A protein surface that mixes greasy, polar and charged side chains poses a double problem: a binder has to cover the hydrophobic parts while finding partners for the polar groups it buries. Here the target is a regulatory protein for the glycine cleavage pathway from Gammaproteobacteria, and the binder is a nanobody. All structures and effects come from comparing computed models, and none is measured.

Target: MSKRLPPLNALRVFDAAARHLSFTRAAEELFVTQAAVSHQIKSLEDFLGLKLFRRRNRSLLLTEEGQSYFLDIKEIFSQLTEATRKLQARSAKGGADGEFTTQFCHPVAGAQALQL

Starting nanobody: QVQLVETGGGLVQAGGSLRLSCAASGRYANRFNAAWFRQAPGTEREFVALIETDGTTAYADSVKGRFVISRDNDKNMAYLQMNSLKSEDTAIYYCGAFLFPPPDPSELEERIFYWGQGTQVTVSS

Structure prediction before any mutation:
């Protein structure tokens, strides 16, 4: 069985879309088009073989699977951000032993680093 | 999943008080903000109050000054103290869990991840 990660940029998009329950507002946050958001969500859903969003009347909602996955993704991104922060603190000039208390990046900065 | 169980509903005379409780259990339960909604027969469910994990609160105008929402993060409990009750407060009261407060509280209902089954509050005149 392949050890494939899901499409990582689609996870970043999913996080924003789930927080806003709006592809338009997610697109505004991420500085992309609503069509790009829609395509990334579809790509993620195709990878997973299930739906993460559903419509009810005029509202966009998470499915039960979407709610569970969002909670897991939120935790994963938090851990990724923390791992990145610790590494940056260790490699600060002069091999500083102290841990910086200042946040260096947004919660999704670690996901952006994985694009490399 | 998070499960929500409301308790404390019942029959009370106008001018009386009642305290509702919402117990949250399950994975990630401690990360959720809590809200109370209510629904009277033949009406839409309406926002009553919310409390965020950091203690930030907001109230519907119709209950402001009479209701007090609070939480105990260690027990994953949210409470709604309802004072000076009126007949128009008669409804099924629902606890809801959410992660991200909307800019406008009118948008909160669609952001509820989990709902309790509700508890009946009846205010007699």
């Amino acid at each position: 069985m392949s050890k494939r990660l899901p499409p990582l940029n689609a996870l970043r998009v999913f996080d924003a879309a789930a927080r806003h329950l709006s592809f338009t507002r997610a697109a505004e946050e991420l500085f992309v088009t609503q069509a790009a958001v829609s395509h990334q969500i579809k790509s993620l859903e195709d990878f997973l073989g299930l739906k993460l969003f559903r419509r009810r009347n005029r509202s966009l909602l998470l499915t039960e699977e979407g709610q569970s996955y969002f909670l897991d993704i939120k935790e994963i991104f938090s851990q990724l951000t923390e791992a990145t922060r610790k590494l940056q603190a260790r490699s600060a000039k002069g091999g500083a032993d102290g841990e910086f208390t200042t946040q260096f990046c947004h919660p999704v900065a670690g996901a952006q680093a994985l694009q490399l | 999943q998070v499960q929500l169980v409301e308790t404390g509903g019942g029959l009370v005379q106008a001018g009386g008080s009642l305290r509702l409780s919402c117990a949250a259990s399950g994975r990630y339960a401690n990360r959720f903000n809590a809200a109370w909604f209510r629904q009277a027969p033949g009406t839409e469910r309406e926002f009553v109050a919310l409390i965020e994990t950091d203690g930030t609160t907001a109230y519907a105008d119709s209950v402001k000054g009479r209701f007090v929402i609070s939480r105990d993060n260690d027990k994953n409990m949210a409470y709604l103290q309802m004072n000076s009750l009126k007949s128009e407060d008669t409804a099924i009261y629902y606890c809801g869990a959410f992660l991200f407060p909307p800019p406008d509280p009118s948008e909160l209902e669609e952001r509820i991840f989990y709902w309790g089954q509700g508890t009946q509050v009846t205010v007699s005149s």

Numbering runs sequentially along each chain, without an antibody scheme. Every substitution is in the binder, and each variant is compared with the parent sequence, meaning the best design so far. The starting nanobody has no reliably predicted binding mode.

From what the model says, Y28L+F113L likely diminishes binding. Aromatic rings in CDR1 and CDR3 give way to smaller leucines. Neither version docks convincingly, so there are no contacts to explain the drop.

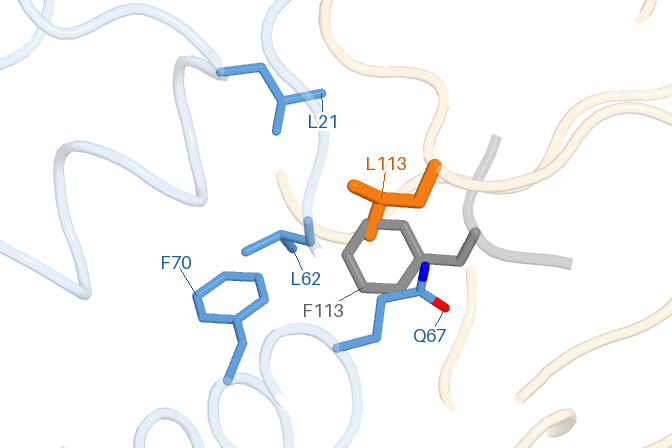
F113L near target L21, L62, Q67 and F70, with the old side chain gray, the new one orange and target residues blue. Only one of the repeated predictions is pictured each time, with dashes for its possible hydrogen bonds; the text follows the consensus of the predictions, so the two can differ.

With F100I+R111F, the binder likely ranks below the parent sequence. These substitutions trade one CDR3 ring for a branched chain and a positive charge for another ring. The placement stays uncertain and the cause unknown, and the starting sequence stands.

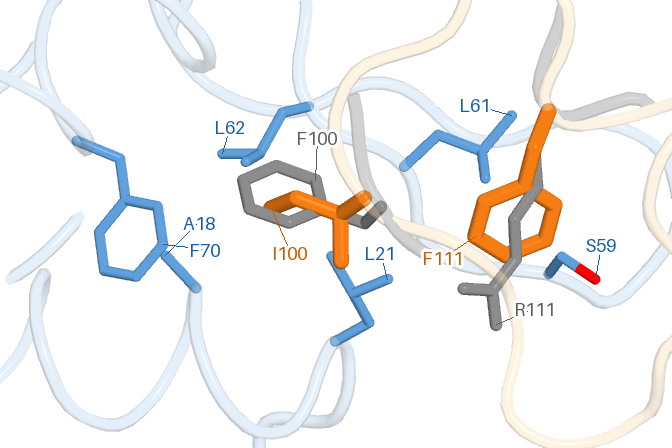
F100I+R111F near target L21, L61, L62 and F70, with the old binder laid onto the new pose.

The predicted verdict on P101I+F113Y is greatly improved binding. A defined complex now appears, in which binder Y113 in CDR3 rests against target L61, L62 and Q67 and hydrogen bonds to the L62 backbone. Tyrosine seems well suited here, with a ring for the leucines and a hydroxyl that phenylalanine lacks. Binder I101 makes no consistent contact, but removing a proline could reshape the loop, so the credit can't be divided. Both substitutions carry forward.

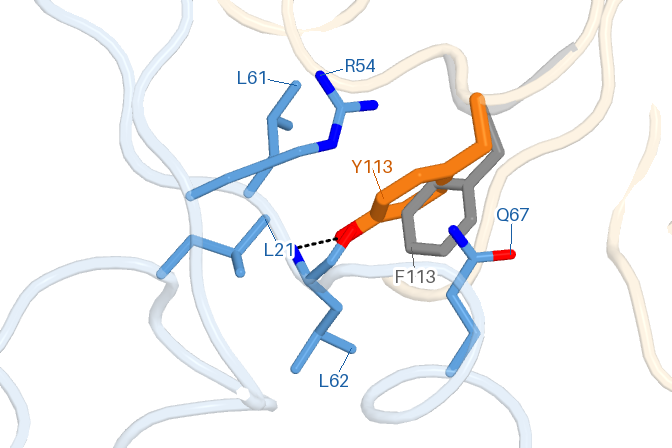
F113Y near target L21, L61, L62 and Q67, with the old binder laid onto the new pose.

R31Y+Y113I likely weakens binding a great deal. In the parent sequence, R31 in CDR1 lies against target L71, and Y113 holds the L62 region. The variant has no dependable placement at all. Isoleucine offers neither ring nor hydroxyl, which is a plausible cause, though position 31 changes too.

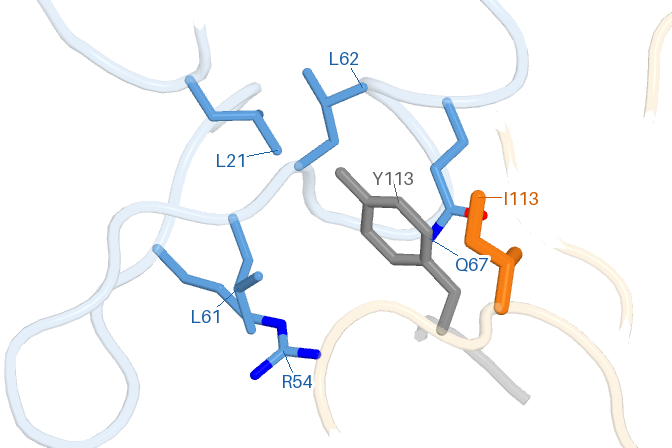
Y113I near target L21, L61, L62 and Q67.

With Y28V+R31L, the binder is expected to fall far below the parent sequence. Binder Y28 lies on target S68 and L71 and hydrogen bonds to D72, whereas V28 meets only Q67. L31 extends from target L71 to Q67, F70 and K74, and binder R27 picks up S68 and a salt bridge to D72. However, binder R111 loses its hydrogen bond to the target H20 backbone, and F100 leaves target F70. The new CDR1 contacts apparently don't repay the losses.

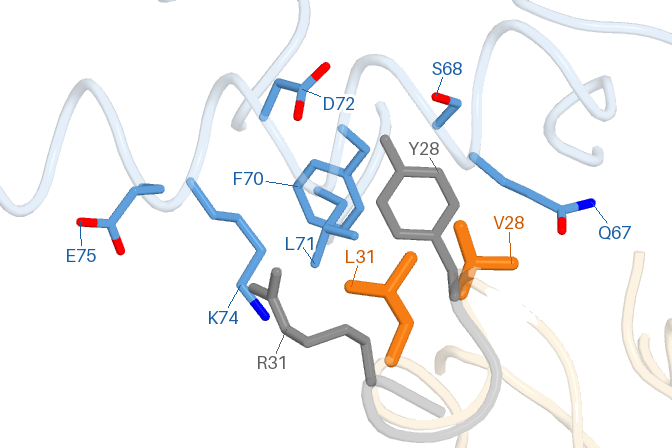
Y28V+R31L near target Q67, S68, F70, L71 and D72.

For F100Y+Y114R, the computed verdict is much worse binding. In the parent's CDR3, F100 sits against target R19 and F70, while Y114 both touches and hydrogen bonds to target Q67. The variant no longer docks reliably. An awkward hydroxyl at 100 or the missing ring at 114 could be responsible.

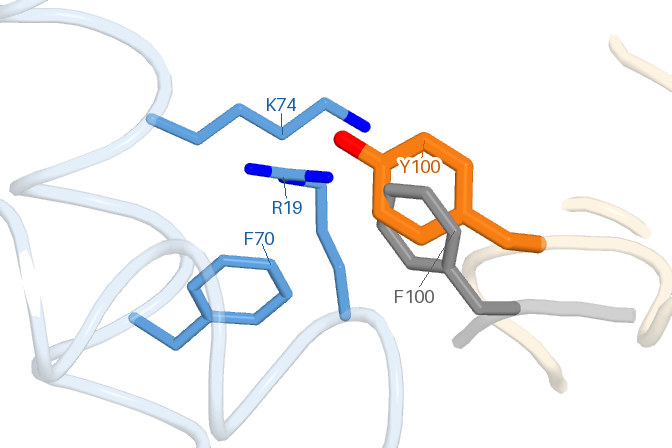
F100Y near target R19, F70 and K74.

From what the model says, Y28R+F32Y likely enhances binding. Binder R28 keeps the contact with target L71, hydrogen bonds to the S68 backbone and turns the hydrogen bond with D72 into a salt bridge. Arginine fits this stretch of helix, since its hydrocarbon stem can cover a leucine while its tip meets an acid. Also in CDR1, F32 only grazes target Q67 and L71, whereas Y32 hydrogen bonds to Q67. Some contacts lapse, including binder F100 with target F70 and the packing of Y114 on target Q67, but the pair joins the parent sequence.

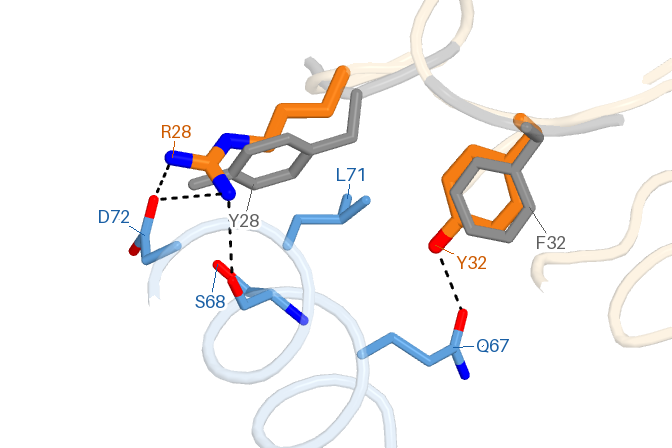
Y28R+F32Y near target Q67, S68, L71 and D72.

Y32W+I112V likely ranks below this new parent. Binder W32 leans on target Q67 without the tyrosine's hydrogen bond. In CDR3, the backbone hydrogen bond from I112 to target R56 disappears with valine. Binder Y114 regains its packing on Q67, but that seems a poor exchange for the polar links.

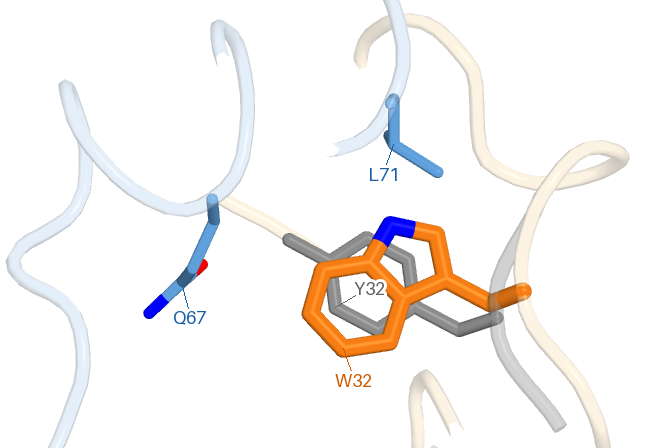
Y32W near target Q67 and L71.

Predicted binding with L99Y+F100V is sharply worsened. In the parent's CDR3, L99 nestles among target Q67, F70 and L71, and F100 touches target R19. The variant has no trustworthy binding mode. Tyrosine may be too large or polar for the leucine's spot, but valine's effect can't be separated out.

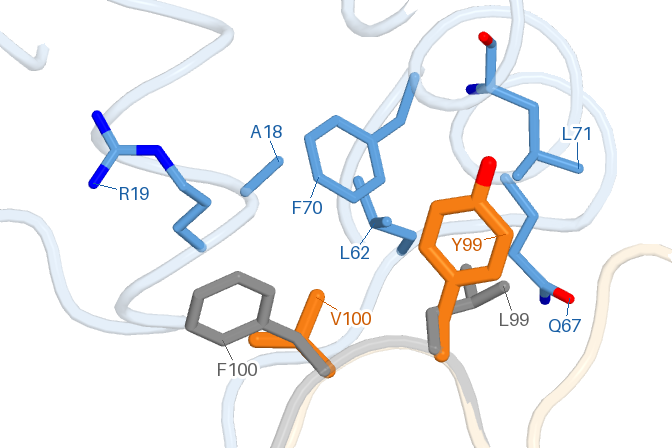
L99Y+F100V near target R19, Q67, F70 and L71, with the variant laid onto the earlier design's pose.

The model suggests that R31E+L99F diminishes binding. Binder E31 touches target L71 as arginine does, and F99 keeps the leucine's contacts while adding target L62. The contacts alone don't explain the decline. Possibly glutamate is unwelcome near the acidic target D72, or the ring fits less comfortably.

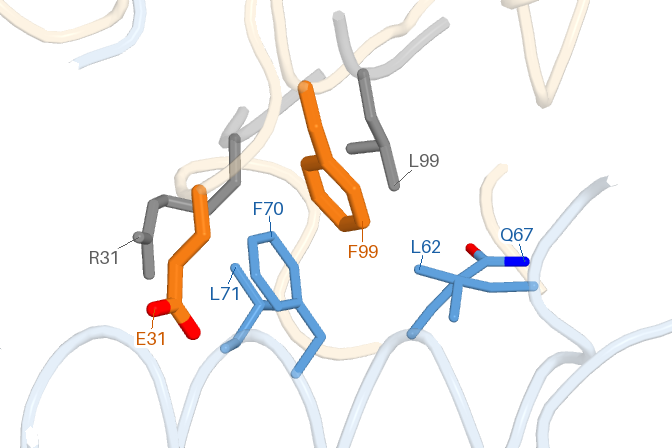
R31E+L99F near target L62, Q67, F70 and L71.

With R28Y+L99F, the binder likely ranks far below the parent sequence. Tyrosine at 28 again touches target S68 and L71, and the salt bridge to D72 reverts to a hydrogen bond. Binder F99 again reaches target L62, F100 regains target F70, and the nanobody shifts position. Losing the charge pair probably hurts, although L99F is common to this setback and the previous one.

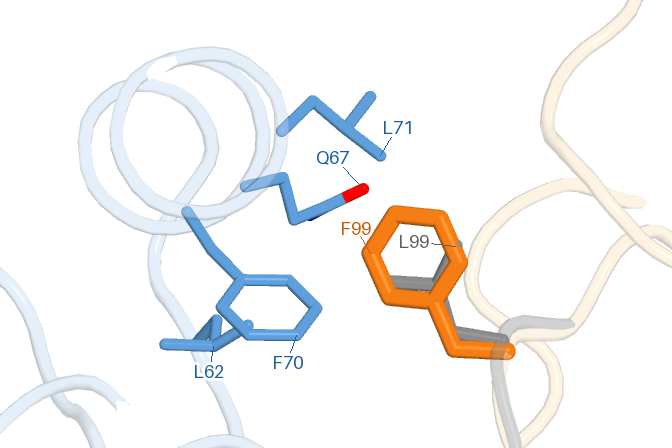
L99F near target L62, Q67, F70 and L71, with the old binder laid onto the new pose.

The modelled verdict on Y32R+E107L is much worse binding. Binder R32 still hydrogen bonds to target Q67, but L107 in CDR3 abandons the glutamate's salt bridge with target R25 and finds no replacement. A like-charge approach between binder R111 and target R25 also disappears, without rescuing the variant. The broken salt bridge is the clearest suspect, though arginine may also be a poor stand-in for tyrosine.

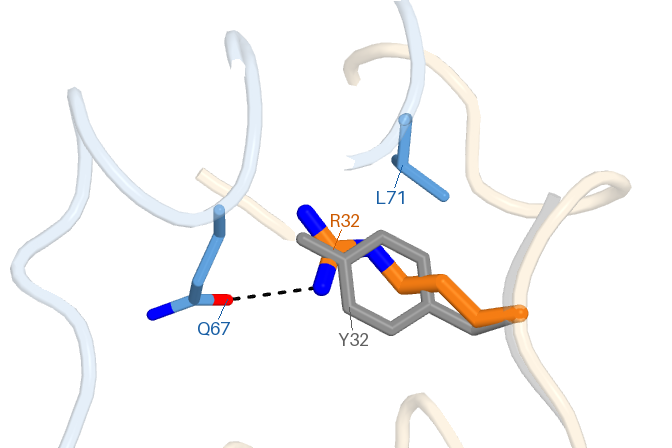
Y32R near target Q67 and L71, with the old binder laid onto the new pose.

R27P+Y113F likely diminishes binding severely. Binder R27 in CDR1 only brushes target S68, while Y113 has its hydrogen bond to the target L62 backbone. With both replaced, the model can't settle on a complex. Phenylalanine removes just the hydroxyl, which points to that bond, although proline could also distort CDR1.

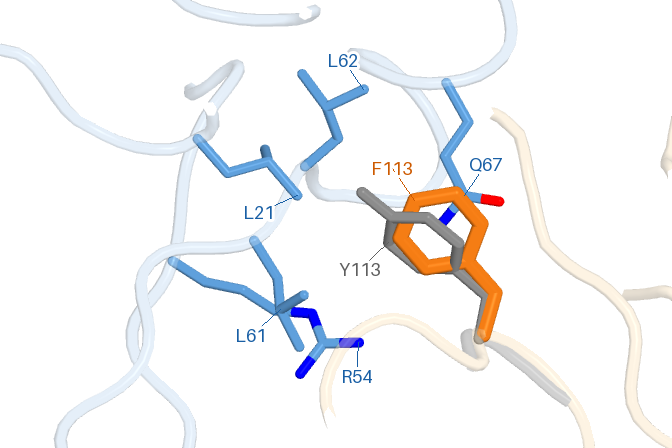
Y113F near target L61, L62 and Q67, with the variant laid onto the earlier design's pose.

With F100I+Y113W, the binder is predicted to rank far beneath the parent sequence. Docking becomes uncertain, so neither F100's contact with target R19 nor Y113's hold on target L61, L62 and Q67 has a dependable counterpart. Tryptophan is aromatic and can donate a hydrogen bond, but its bulk and geometry may not match this spot. Isoleucine at 100 may contribute too.

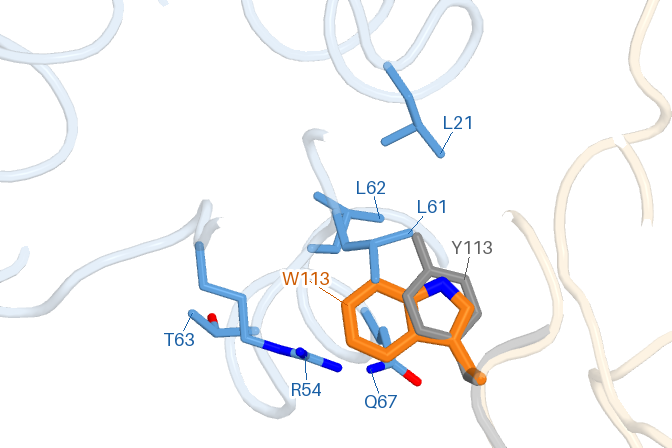
Y113W near target L61, L62, T63 and Q67, with the variant laid onto the earlier design's pose.

For R31V+E110L, the computed verdict is greatly worsened binding. Binder V31 still touches target L71. In CDR3, E110 hydrogen bonds to target S59, whereas L110 makes a backbone hydrogen bond to target R56 instead. Both substitutions replace a charged side chain with a greasy one, but the contact changes seem too modest to account for so large a fall.

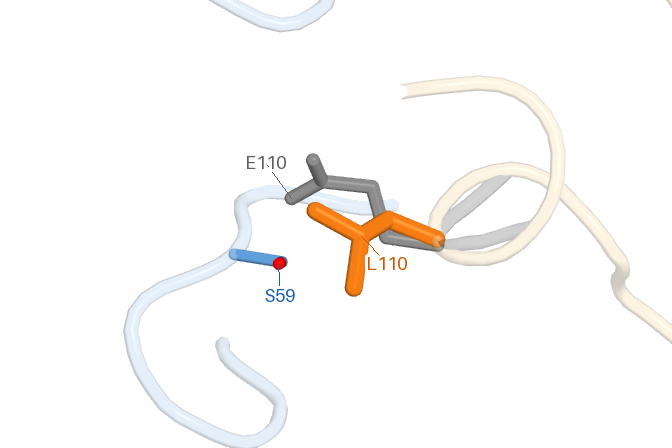
E110L near target S59, with the old binder laid onto the new pose.

From what the model says, F100G+P103Y likely enhances binding. Binder P103 in CDR3 has no consistent partner, while Y103 lies against target H20 and R25 and hydrogen bonds to H20. Glycine at 100 gives up the ring's contact with target R19, only skimming R19 and F70. Yet neighboring I101 now settles on target R19 and H20, with a backbone-to-backbone hydrogen bond to R19. Binder L99 loses target L71, and Q1 loses target E64. Glycine may let the loop approach in a way that tyrosine, valine and isoleucine don't, though its effect isn't isolated. Both substitutions are kept.

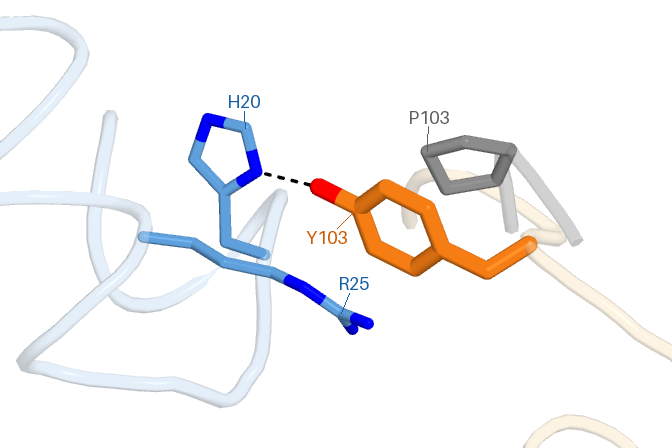
P103Y near target H20 and R25.

With Y103W+Y113N, the binder likely ranks far below the parent sequence. Binder W103 reproduces the tyrosine's contacts with target H20 and R25, though I101 slips off H20. N113 retains only target Q67, losing both leucines and the L62 backbone hydrogen bond. That makes position 113 the likelier cause.

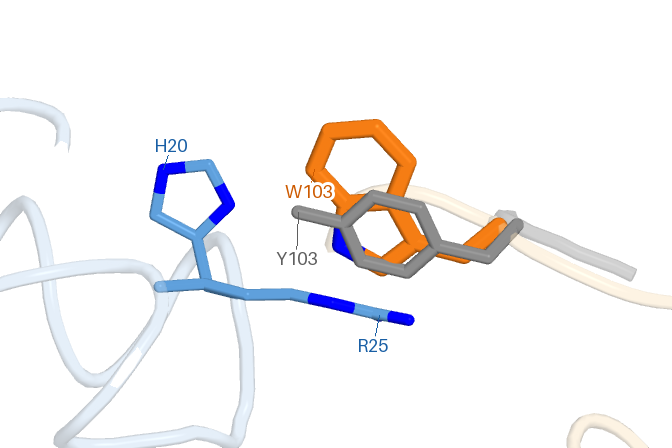
Y103W near target H20 and R25.

The best design overall carries Y28R+F32Y+F100G+P101I+P103Y+F113Y. It has a confidently modelled interface and is predicted to bind far better than the start.

Final nanobody: QVQLVETGGGLVQAGGSLRLSCAASGRRANRYNAAWFRQAPGTEREFVALIETDGTTAYADSVKGRFVISRDNDKNMAYLQMNSLKSEDTAIYYCGAFLGIPYDPSELEERIYYWGQGTQVTVSS

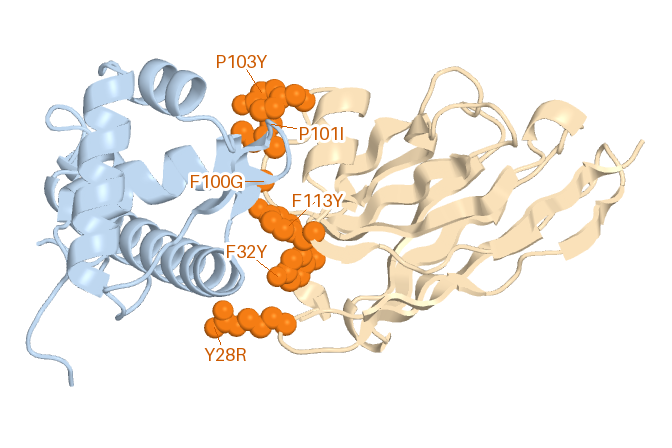
The whole final complex, with the target pale blue, the binder pale orange and side chains that differ from the start as orange spheres.

For this target, the predictions favor side chains that combine packing with a well-placed polar group. The strongest case is tyrosine at binder position 113, covering target L61, L62 and Q67 while bonding to the L62 backbone. Every variant that replaces it fares far worse, though always alongside another substitution. Along the target helix from E64 to D72, the preferred binder has R28 for D72, R31 on L71, Y32 and Y114 bonding to Q67, and a leucine at 99 against Q67 and F70.

Around target R19 to R25, the models favor glycine at binder position 100 together with I101 and an aromatic ring at 103, preferably tyrosine. Binder E107 pairs with target R25, R111 bonds to the target backbone at H20 and L21, and I112 uses its own backbone to reach target R56. They disfavor variants that put a ring at 99 or swap the polar and charged residues at 28, 31, 107 or 110 for purely hydrophobic ones, even when new contacts appear.